The target is a UBC core domain-containing protein from Debaryomycetaceae.

Target sequence: MSVKQHPFHKRLLKEYSGLLKSTSSELPGITLISNDDSLINFIFQIKINSNAKNKKIYPDDELYYLNIKITDNYPVDSPQVKFIIYEDEINKLSSSSSSSSSNTKGSKENPINLDDDDNDSNGSIKYKSVIPIHPHIYSNGHICLNLLGDDWTPACSIESILLSIQSMLTTNDKNERPPDDKSYIRHAPLNPKNSKICIS

Starting minibinder: GFERLARELKELMKKMLIRAWKNDELVESLYQLFEDMMEFKRNRDVPSMLRKVERMLDKMESFGITEFRREYRRIVRKNVNQ

Predicted starting complex, target first:
């Protein structure tokens, strides 16, 4: 049996078509990596082109993966948005840039490379998937952003979220998590929309 | 005040969108209304906000959807004329 179609599926199709037509000049550093046929679950890769202020916070070997899951009330309400660790894409990048054997099965994200080389690689970047450091991004990937809460309107879109997240990272110069990170992640729900972060 | 007016109009417009979800023309008009309202809210342009919502109410009523006018008038009376 087919899955029930999302009530605002036509809106999602329009947004999806626009994302596919976007060039790197319109969404620099943002790539759609994965989506489902029902256009409910999206994964985007975000690469930050660091400036002098935040180069140490967002180094060139880090890739940030954003999961956007469309809710039943979208676009009346915002979607679920969180950063995730996405090992499958990291494994693909390692295989294509390396002449050694490919290891395509998914393993946990491990910044420690199994490569025994003492940094004598020929200049290939070994990427890693991490949750970006930001005073409003928790270590579990949950994001405190007003657009995802009280500032959301149905005129906002997946693209609005992507640009706002990119701006959030590119303008940050603080190498720290939220001060309540440890207590928050101990009790946080899996779905960030069930959490009251950044509401007031 | 203005902040309460803007919030209550936004909630009314959300109800209108949910009610109109099967009507493509109404849905597209409501998306445009939400976009226009962001500009008017930024400029605190109450006359334009009210005019645009009233035009949208007229359009929905032309499709037989009449249940939002009373709440709209209550919102305006409470926040603009009081």
């Amino acid at each position: 049996m087919s899955v029930k179609q999302h009530p605002f599926h036509k809106r999602l199709l329009k947004e999806y078509s626009g994302l596919l037509k976007s060039t790197s000049s319109e969404l620099p550093g943002i790539t759609l990596i994965s989506n489902d046929d029902s256009l409910i679950n999206f994964i985007f890769q975000i690469k930050i082109n660091s400036n002098a202020k935040n180069k140490k916070i967002y180094p060139d070997d880090e890739l940030y993966y954003l999961n956007i899951k469309i809710t039943d009330n979208y676009p009346v309400d915002s979607p679920q948005v969180k950063f995730i660790i996405y090992e499958d894409e990291i494994n693909k990048l390692s295989s294509s840039s390396s002449s050694s054997s490919s290891n395509t099965k998914g393993s946990k994200e491990n910044p420690i490379n199994l490569d025994d080389d003492d940094n004598d690689s020929n200049g290939s970047i070994k990427y890693k998937s991490v949750i970006p450091i930001h005073p409003h991004i928790y270590s579990n990937g949950h994001i405190c952003l007003n657009l995802l809460g009280d500032d959301w309107t149905p005129a906002c879109s997946i693209e609005s979220i992507l640009l706002s997240i990119q701006s959030m990272l590119t303008t940050n110069d603080k190498n720290e998590r939220p001060p309540d990170d440890k207590s928050y992640i101990r009790h946080a729900p899996l779905n960030p929309k069930n959490s009251k972060i950044c509401i007031s | 005040g203005f902040e309460r007016l803007a919030r209550e109009l936004k909630e009314l417009m959300k109800k209108m969108l949910i009610r109109a979800w099967k009507n493509d023309e109404l849905v597209e008009s409501l998306y445009q209304l939400f976009e226009d309202m962001m500009e008017f809210k930024r400029n605190r342009d109450v006359p334009s906000m009210l005019r645009k919502v009233e035009r949208m109410l007229d359009k929905m009523e032309s499709f037989g959807i009449t249940e939002f006018r009373r709440e709209y008038r209550r919102i305006v009376r409470k926040n603009v004329n009081q």

All structures and effects on binding described here are computed, and none has been measured.

## Round 1: Positions 24 and 31

Changing binder Asp24 to Tyr and Tyr31 to Gln is expected to reduce affinity sharply. In the starting design, Asp24 forms a salt bridge with target Lys10, and the Tyr31 ring lies against target Arg11 and Pro75. The edits remove both a charge and a broad packing surface from helix 2, but the variant cannot be placed reliably on the target, so its contacts are unknown. The starting design remains the parent, the design on which the next edits are made.

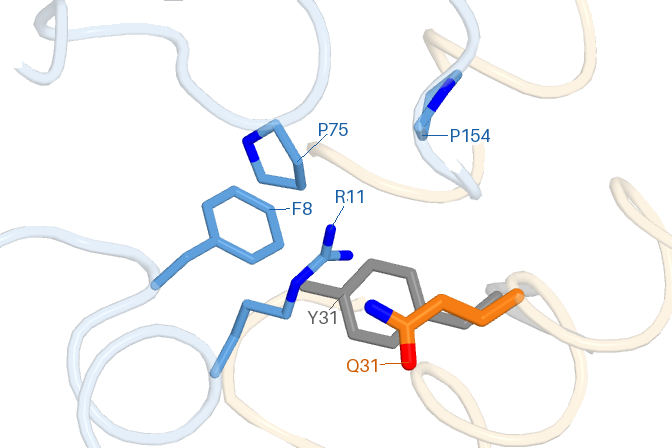
Binder Tyr31 to Gln is shown with the old side chain in gray, the new one in orange, and target Phe8, Arg11, Pro75 and Pro154 in blue. Throughout, dashed lines are the polar contacts of just the one model drawn; a bond that most other predictions lack is treated as absent in the text.

## Round 2: Positions 10, 17, 24 and 35

The binder takes Lys10 to Arg, Leu17 to Phe, Asp24 to Asn and Glu35 to Arg, and the predicted effect is strongly negative. In the parent, binder Lys10 hydrogen-bonds to the target backbone at Asp150 and Trp152, while Leu17 fits against target Phe8, Val76 and Pro154. Larger side chains may crowd either site, and Asn24 cannot form a salt bridge. With no trustworthy model of the complex, the cause stays open, and the edits are dropped.

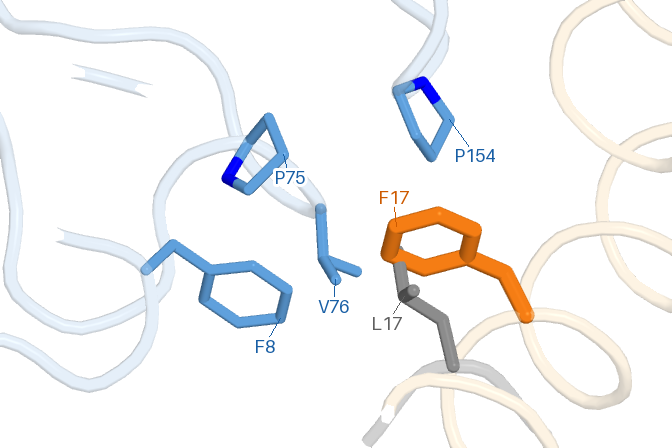
Binder Leu17 to Phe appears with target Phe8, Pro75, Val76 and Pro154.

## Round 3: Positions 24 and 31

Pairing Asp24 to Asn with Tyr31 to Ile in the binder is expected to reduce affinity greatly. Again no dependable binding geometry emerges. Asn keeps the shape of Asp and Ile is hydrophobic, which suggests that the charge facing target Lys10, the flat ring against target Arg11, or both matter. The parent stands.

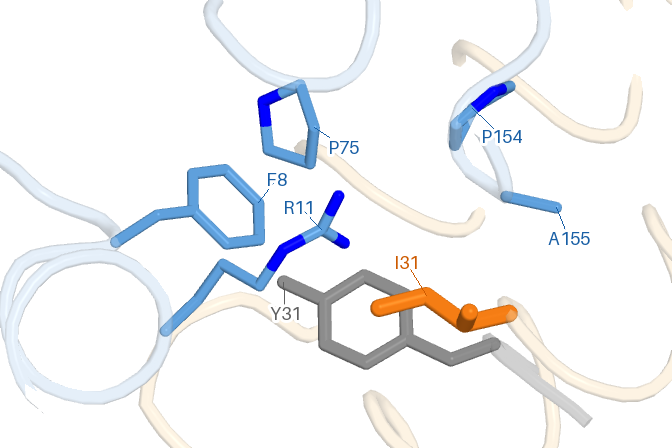
Target Phe8, Arg11, Pro75, Pro154 and Ala155 are drawn around binder Tyr31 to Ile.

## Round 4: Positions 49 and 67

Met49 to Phe in the binder's helix 3, together with Glu67 to Asp in a loop, is expected to enhance affinity. Neither position touches the target consistently, before or after. Binder Glu35 now rests on target Ala155, perhaps through a small shift of the helices, but the contacts offer no direct explanation. This variant becomes the parent.

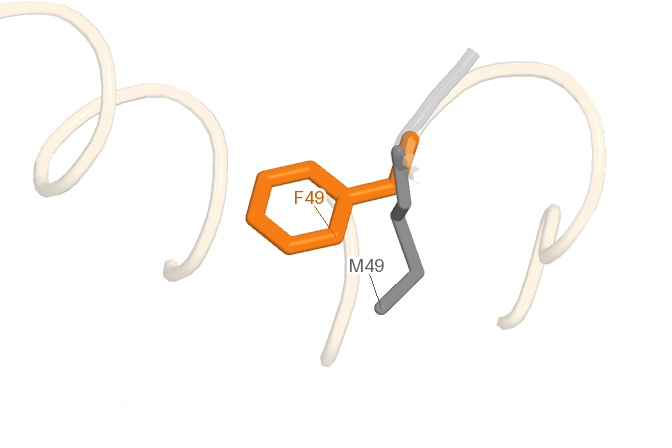
Binder Met49 to Phe is shown with no target residue near enough to draw.

## Round 5: Positions 21, 29, 48 and 78

The binder edits are Trp21 to Ile, Ser29 to Asp, Ser48 to Gly and Lys78 to Glu, and their predicted effect is positive. Only position 21, in the loop after helix 1, contacts the target: Ile covers target Pro7 and Phe8 as Trp did, so a large ring seems unnecessary there. Binder Leu17 meanwhile loses touch with target Val76. The gain cannot be assigned to one edit, and all four carry forward.

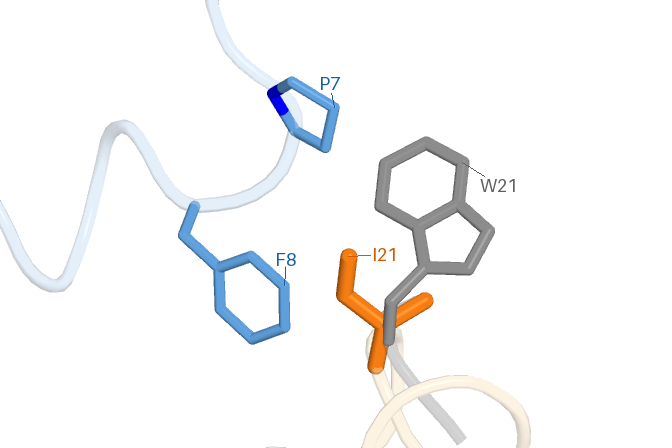
Binder Trp21 to Ile is seen beside target Pro7 and Phe8.

## Round 6: Positions 21 and 41

Binder Ile21 to Arg and Lys41 to Arg leave predicted affinity about the same. Arg21 keeps the contact with target Phe8 but gives up Pro7, and Arg41 lacks the salt bridge that Lys41 makes to target Asp151. Binder Asp24 gains packing against target Lys10. Either the lost contacts matter little or the changes offset each other, and the parent is kept.

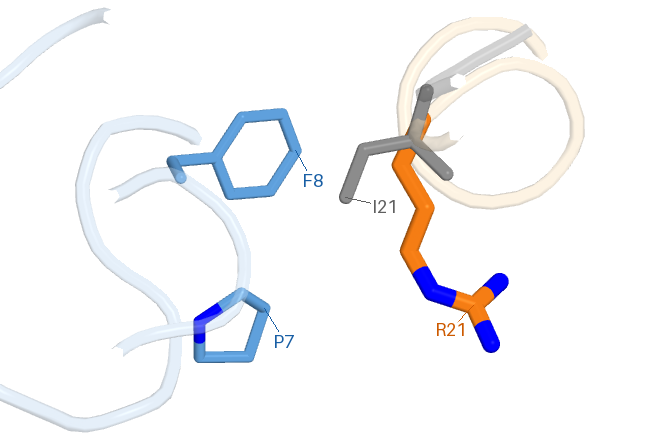
Binder Ile21 to Arg is drawn with target Pro7 and Phe8.

## Round 7: Positions 10 and 35

For binder Lys10 to Phe and Glu35 to Trp, the predicted effect is large and negative. Phe10 lies on target Thr153 and Pro154, but has no amino group to donate hydrogen bonds to the backbone of target Asp150 and Trp152. That loss is a likely cause, although Trp35, still against target Ala155, also adds bulk. Binder Tyr31 and Phe34 lose packing along this target loop, while binder Met38 gains a contact with target Thr153. Neither edit is kept.

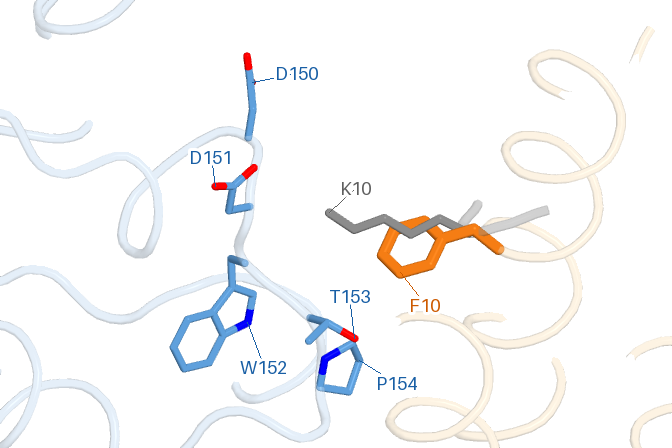
Binder Lys10 to Phe is shown with target Asp150, Asp151, Trp152, Thr153 and Pro154.

## Round 8: Positions 28 and 34

Glu28 to Tyr and Phe34 to Tyr, both on the binder's helix 2, are expected to reduce affinity severely. The first removes the acid that pairs with target Lys14. The second adds a hydroxyl to a ring seated on target Thr153, Pro154 and Ala155, where a polar group may be hard to bury. The modelled complex is too uncertain to distinguish these explanations, and the parent stays.

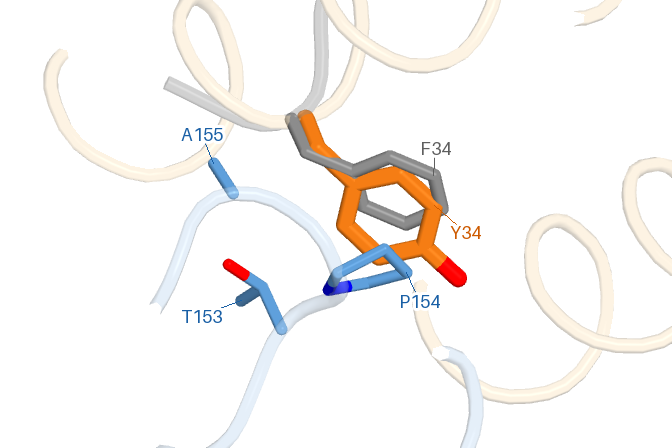
Target Thr153, Pro154 and Ala155 accompany binder Phe34 to Tyr.

## Round 9: Positions 21 and 66

Two binder loop edits, Ile21 to Arg and Thr66 to Ser, have an essentially neutral predicted effect. Position 66 makes no lasting target contact in either form. Arg21 again meets target Phe8 without Pro7, and its aliphatic stem may substitute adequately for Ile. The edits are not adopted.

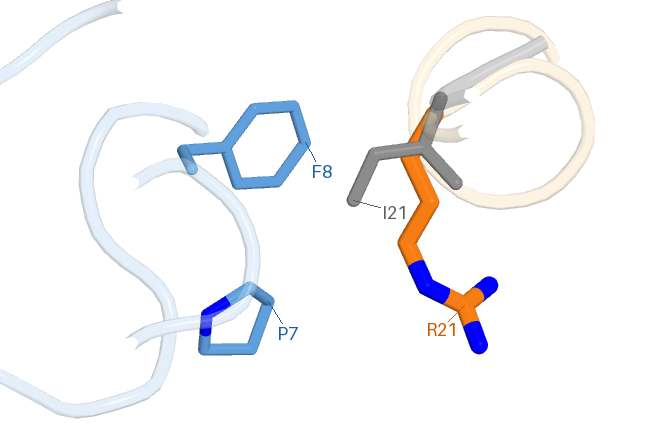
Target Pro7 and Phe8 are shown next to binder Ile21 to Arg.

## Round 10: Positions 21 and 38

Changing binder Ile21 to Tyr and Met38 to Lys is expected to reduce affinity. Tyr21 retains target Pro7 and Phe8, and Lys38, like Met before it, only grazes target Thr153 and Cys156, so the contacts do not explain the decline. A ring may suit position 21 less well, or a charge may be unwelcome at 38. The parent is unchanged.

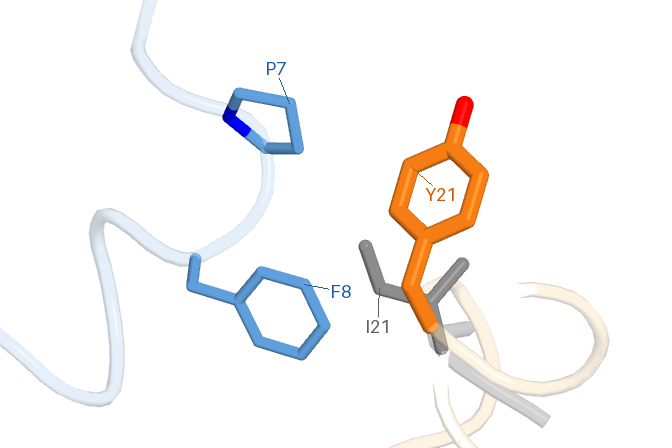
Binder Ile21 to Tyr appears alongside target Pro7 and Phe8.

## Round 11: Positions 35 and 73

With Glu35 to Arg and Arg73 to Glu in the binder, the predicted effect is positive. Arg35 leans on target Ala155 just as Glu did, and position 73 on helix 4 stays out of the interface. Reversing the charge at 35 might suit a target loop bearing Asp150 and Asp151, but no new salt bridge appears to support that idea. Both edits enter the parent.

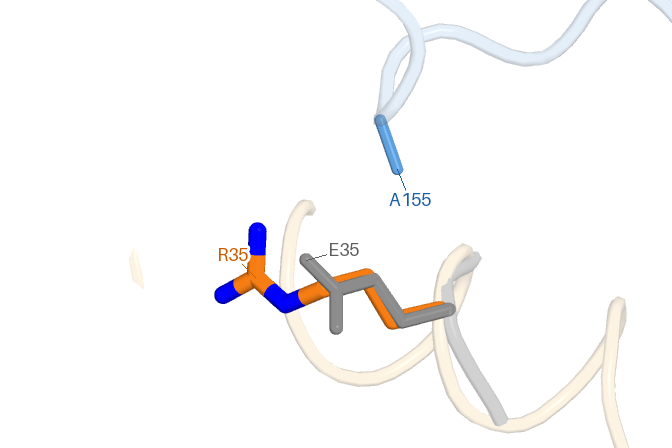
Binder Glu35 to Arg is pictured with target Ala155.

## Round 12: Positions 37 and 43

Met37 to Tyr and Asn43 to Thr, on the binder's helix 2, are expected to enhance affinity. Met37 has no stable target contact, whereas Tyr37 reaches target Thr153, and neighbouring binder Met38 now settles against target Thr153 and Cys156. Position 43 remains outside the interface. The wider packing surface makes Tyr37 the likelier contributor, though it is not tested alone. Both edits carry forward.

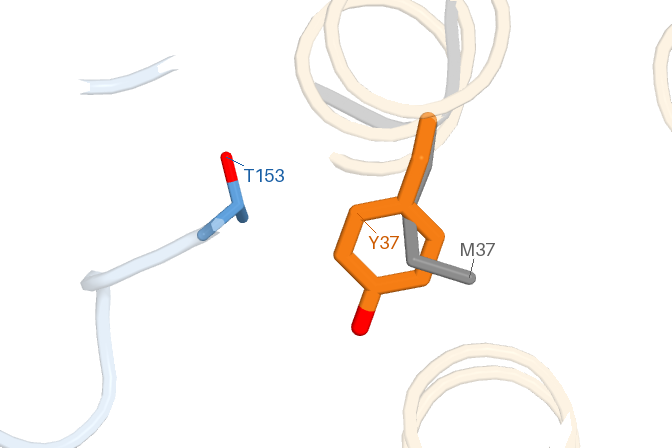
Binder Met37 to Tyr is drawn beside target Thr153.

## Round 13: Positions 21, 47, 54 and 63

The binder receives Ile21 to Arg, Pro47 to Glu, Glu54 to Asp and Phe63 to Tyr, with little change expected in affinity. The three helix 3 positions do not engage the target before or after, and Arg21 once more holds target Phe8 while releasing Pro7. The repeated pattern suggests that the Pro7 contact is dispensable. The parent is retained.

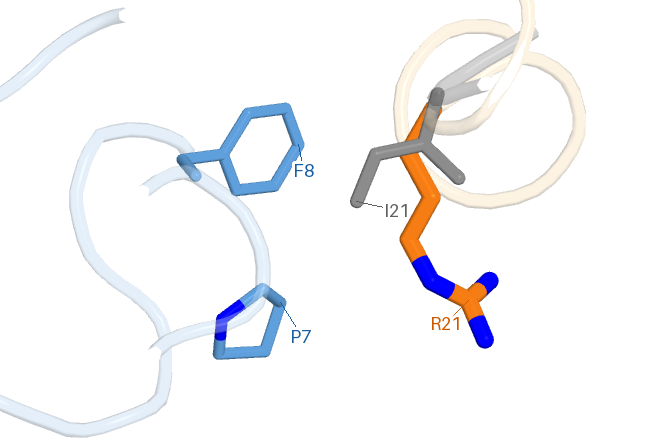
The close-up shows binder Ile21 to Arg with target Pro7 and Phe8.

## Round 14: Positions 17 and 24

The predicted effect of binder Leu17 to Met and Asp24 to Tyr is negative. Met17 keeps target Phe8 and Pro154 and adds Val76, but binder Phe34 slips off target Ala155. Tyr24 lies against target Lys10 with no salt bridge. The missing charge is a plausible cause, since every variant lacking Asp24 fares worse, although always with other edits present. These two are discarded.

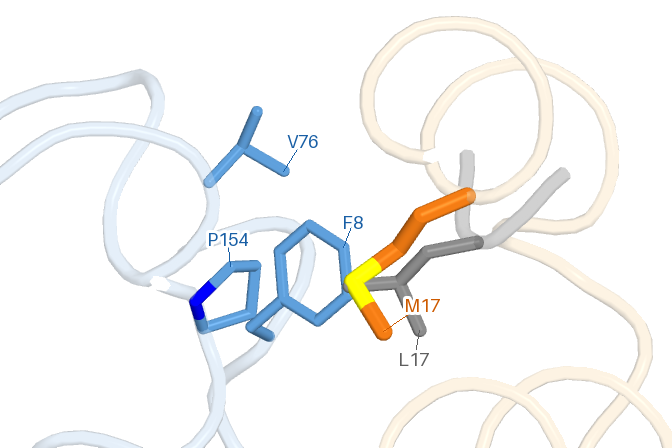
Binder Leu17 to Met is shown among target Phe8, Val76 and Pro154.

## Round 15: Positions 21 and 34

Binder Ile21 to Met and Phe34 to Ile are expected to reduce affinity by a wide margin. Ile34 still meets target Pro154 and Ala155 but no longer reaches Thr153. Binder Tyr31 also loses target Pro154, and binder Met38 loses target Cys156. Met21 keeps only target Phe8, as the tolerated Arg21 does, so the loss of the ring at 34 is the likelier cause. The edits are set aside.

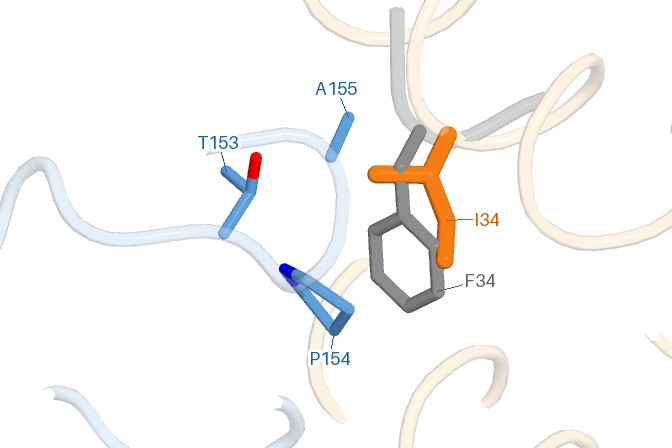
Binder Phe34 to Ile appears with target Thr153, Pro154 and Ala155.

## The final design

The best design is the parent from round 12, whose predicted binding is far better than that of the start. It carries Trp21 to Ile, Ser29 to Asp, Glu35 to Arg, Met37 to Tyr, Asn43 to Thr, Ser48 to Gly, Met49 to Phe, Glu67 to Asp, Arg73 to Glu and Lys78 to Glu, and its interface is modelled with confidence.

Final sequence: GFERLARELKELMKKMLIRAIKNDELVEDLYQLFRDYMEFKRTRDVPGFLRKVERMLDKMESFGITDFRREYERIVRENVNQ

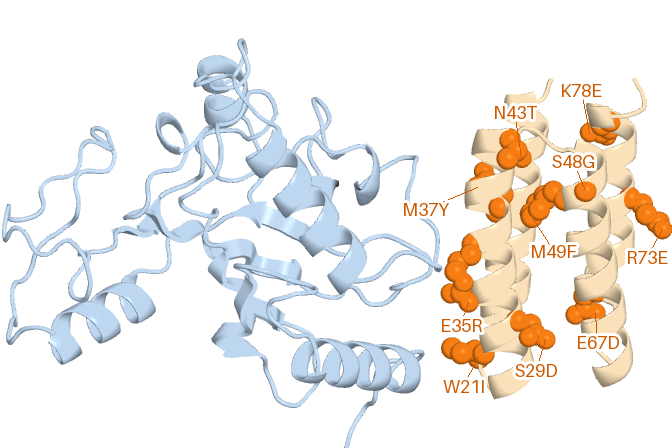
The whole final complex shows the target in pale blue and the binder in pale orange, with side chains that differ from the start as orange spheres.

## What this target wants

The predictions favor broad packing along the target loop from Thr153 to Cys156, supplied by rings at binder Tyr31, Phe34 and Tyr37 and the nonpolar chain of Met38. Binder Lys10 adds hydrogen bonds to the backbone of target Asp150 and Trp152, while acids at binder positions 24 and 28 pair with target Lys10 and Lys14. Aliphatic surfaces complete the site, with binder Leu17 on target Phe8 and Pro154, and binder Lys14 and Ile18 on target Val76. Binder position 21 accepts either Ile or Arg against target Phe8.

The predictions disfavor binder variants that remove either acid, replace Lys10, Leu17, Tyr31 or Phe34, or combine Tyr21 with Lys38. Because every round changes several residues, each single-position preference is an inference. The predicted gains all leave this core intact and come with edits at its rim or away from the target.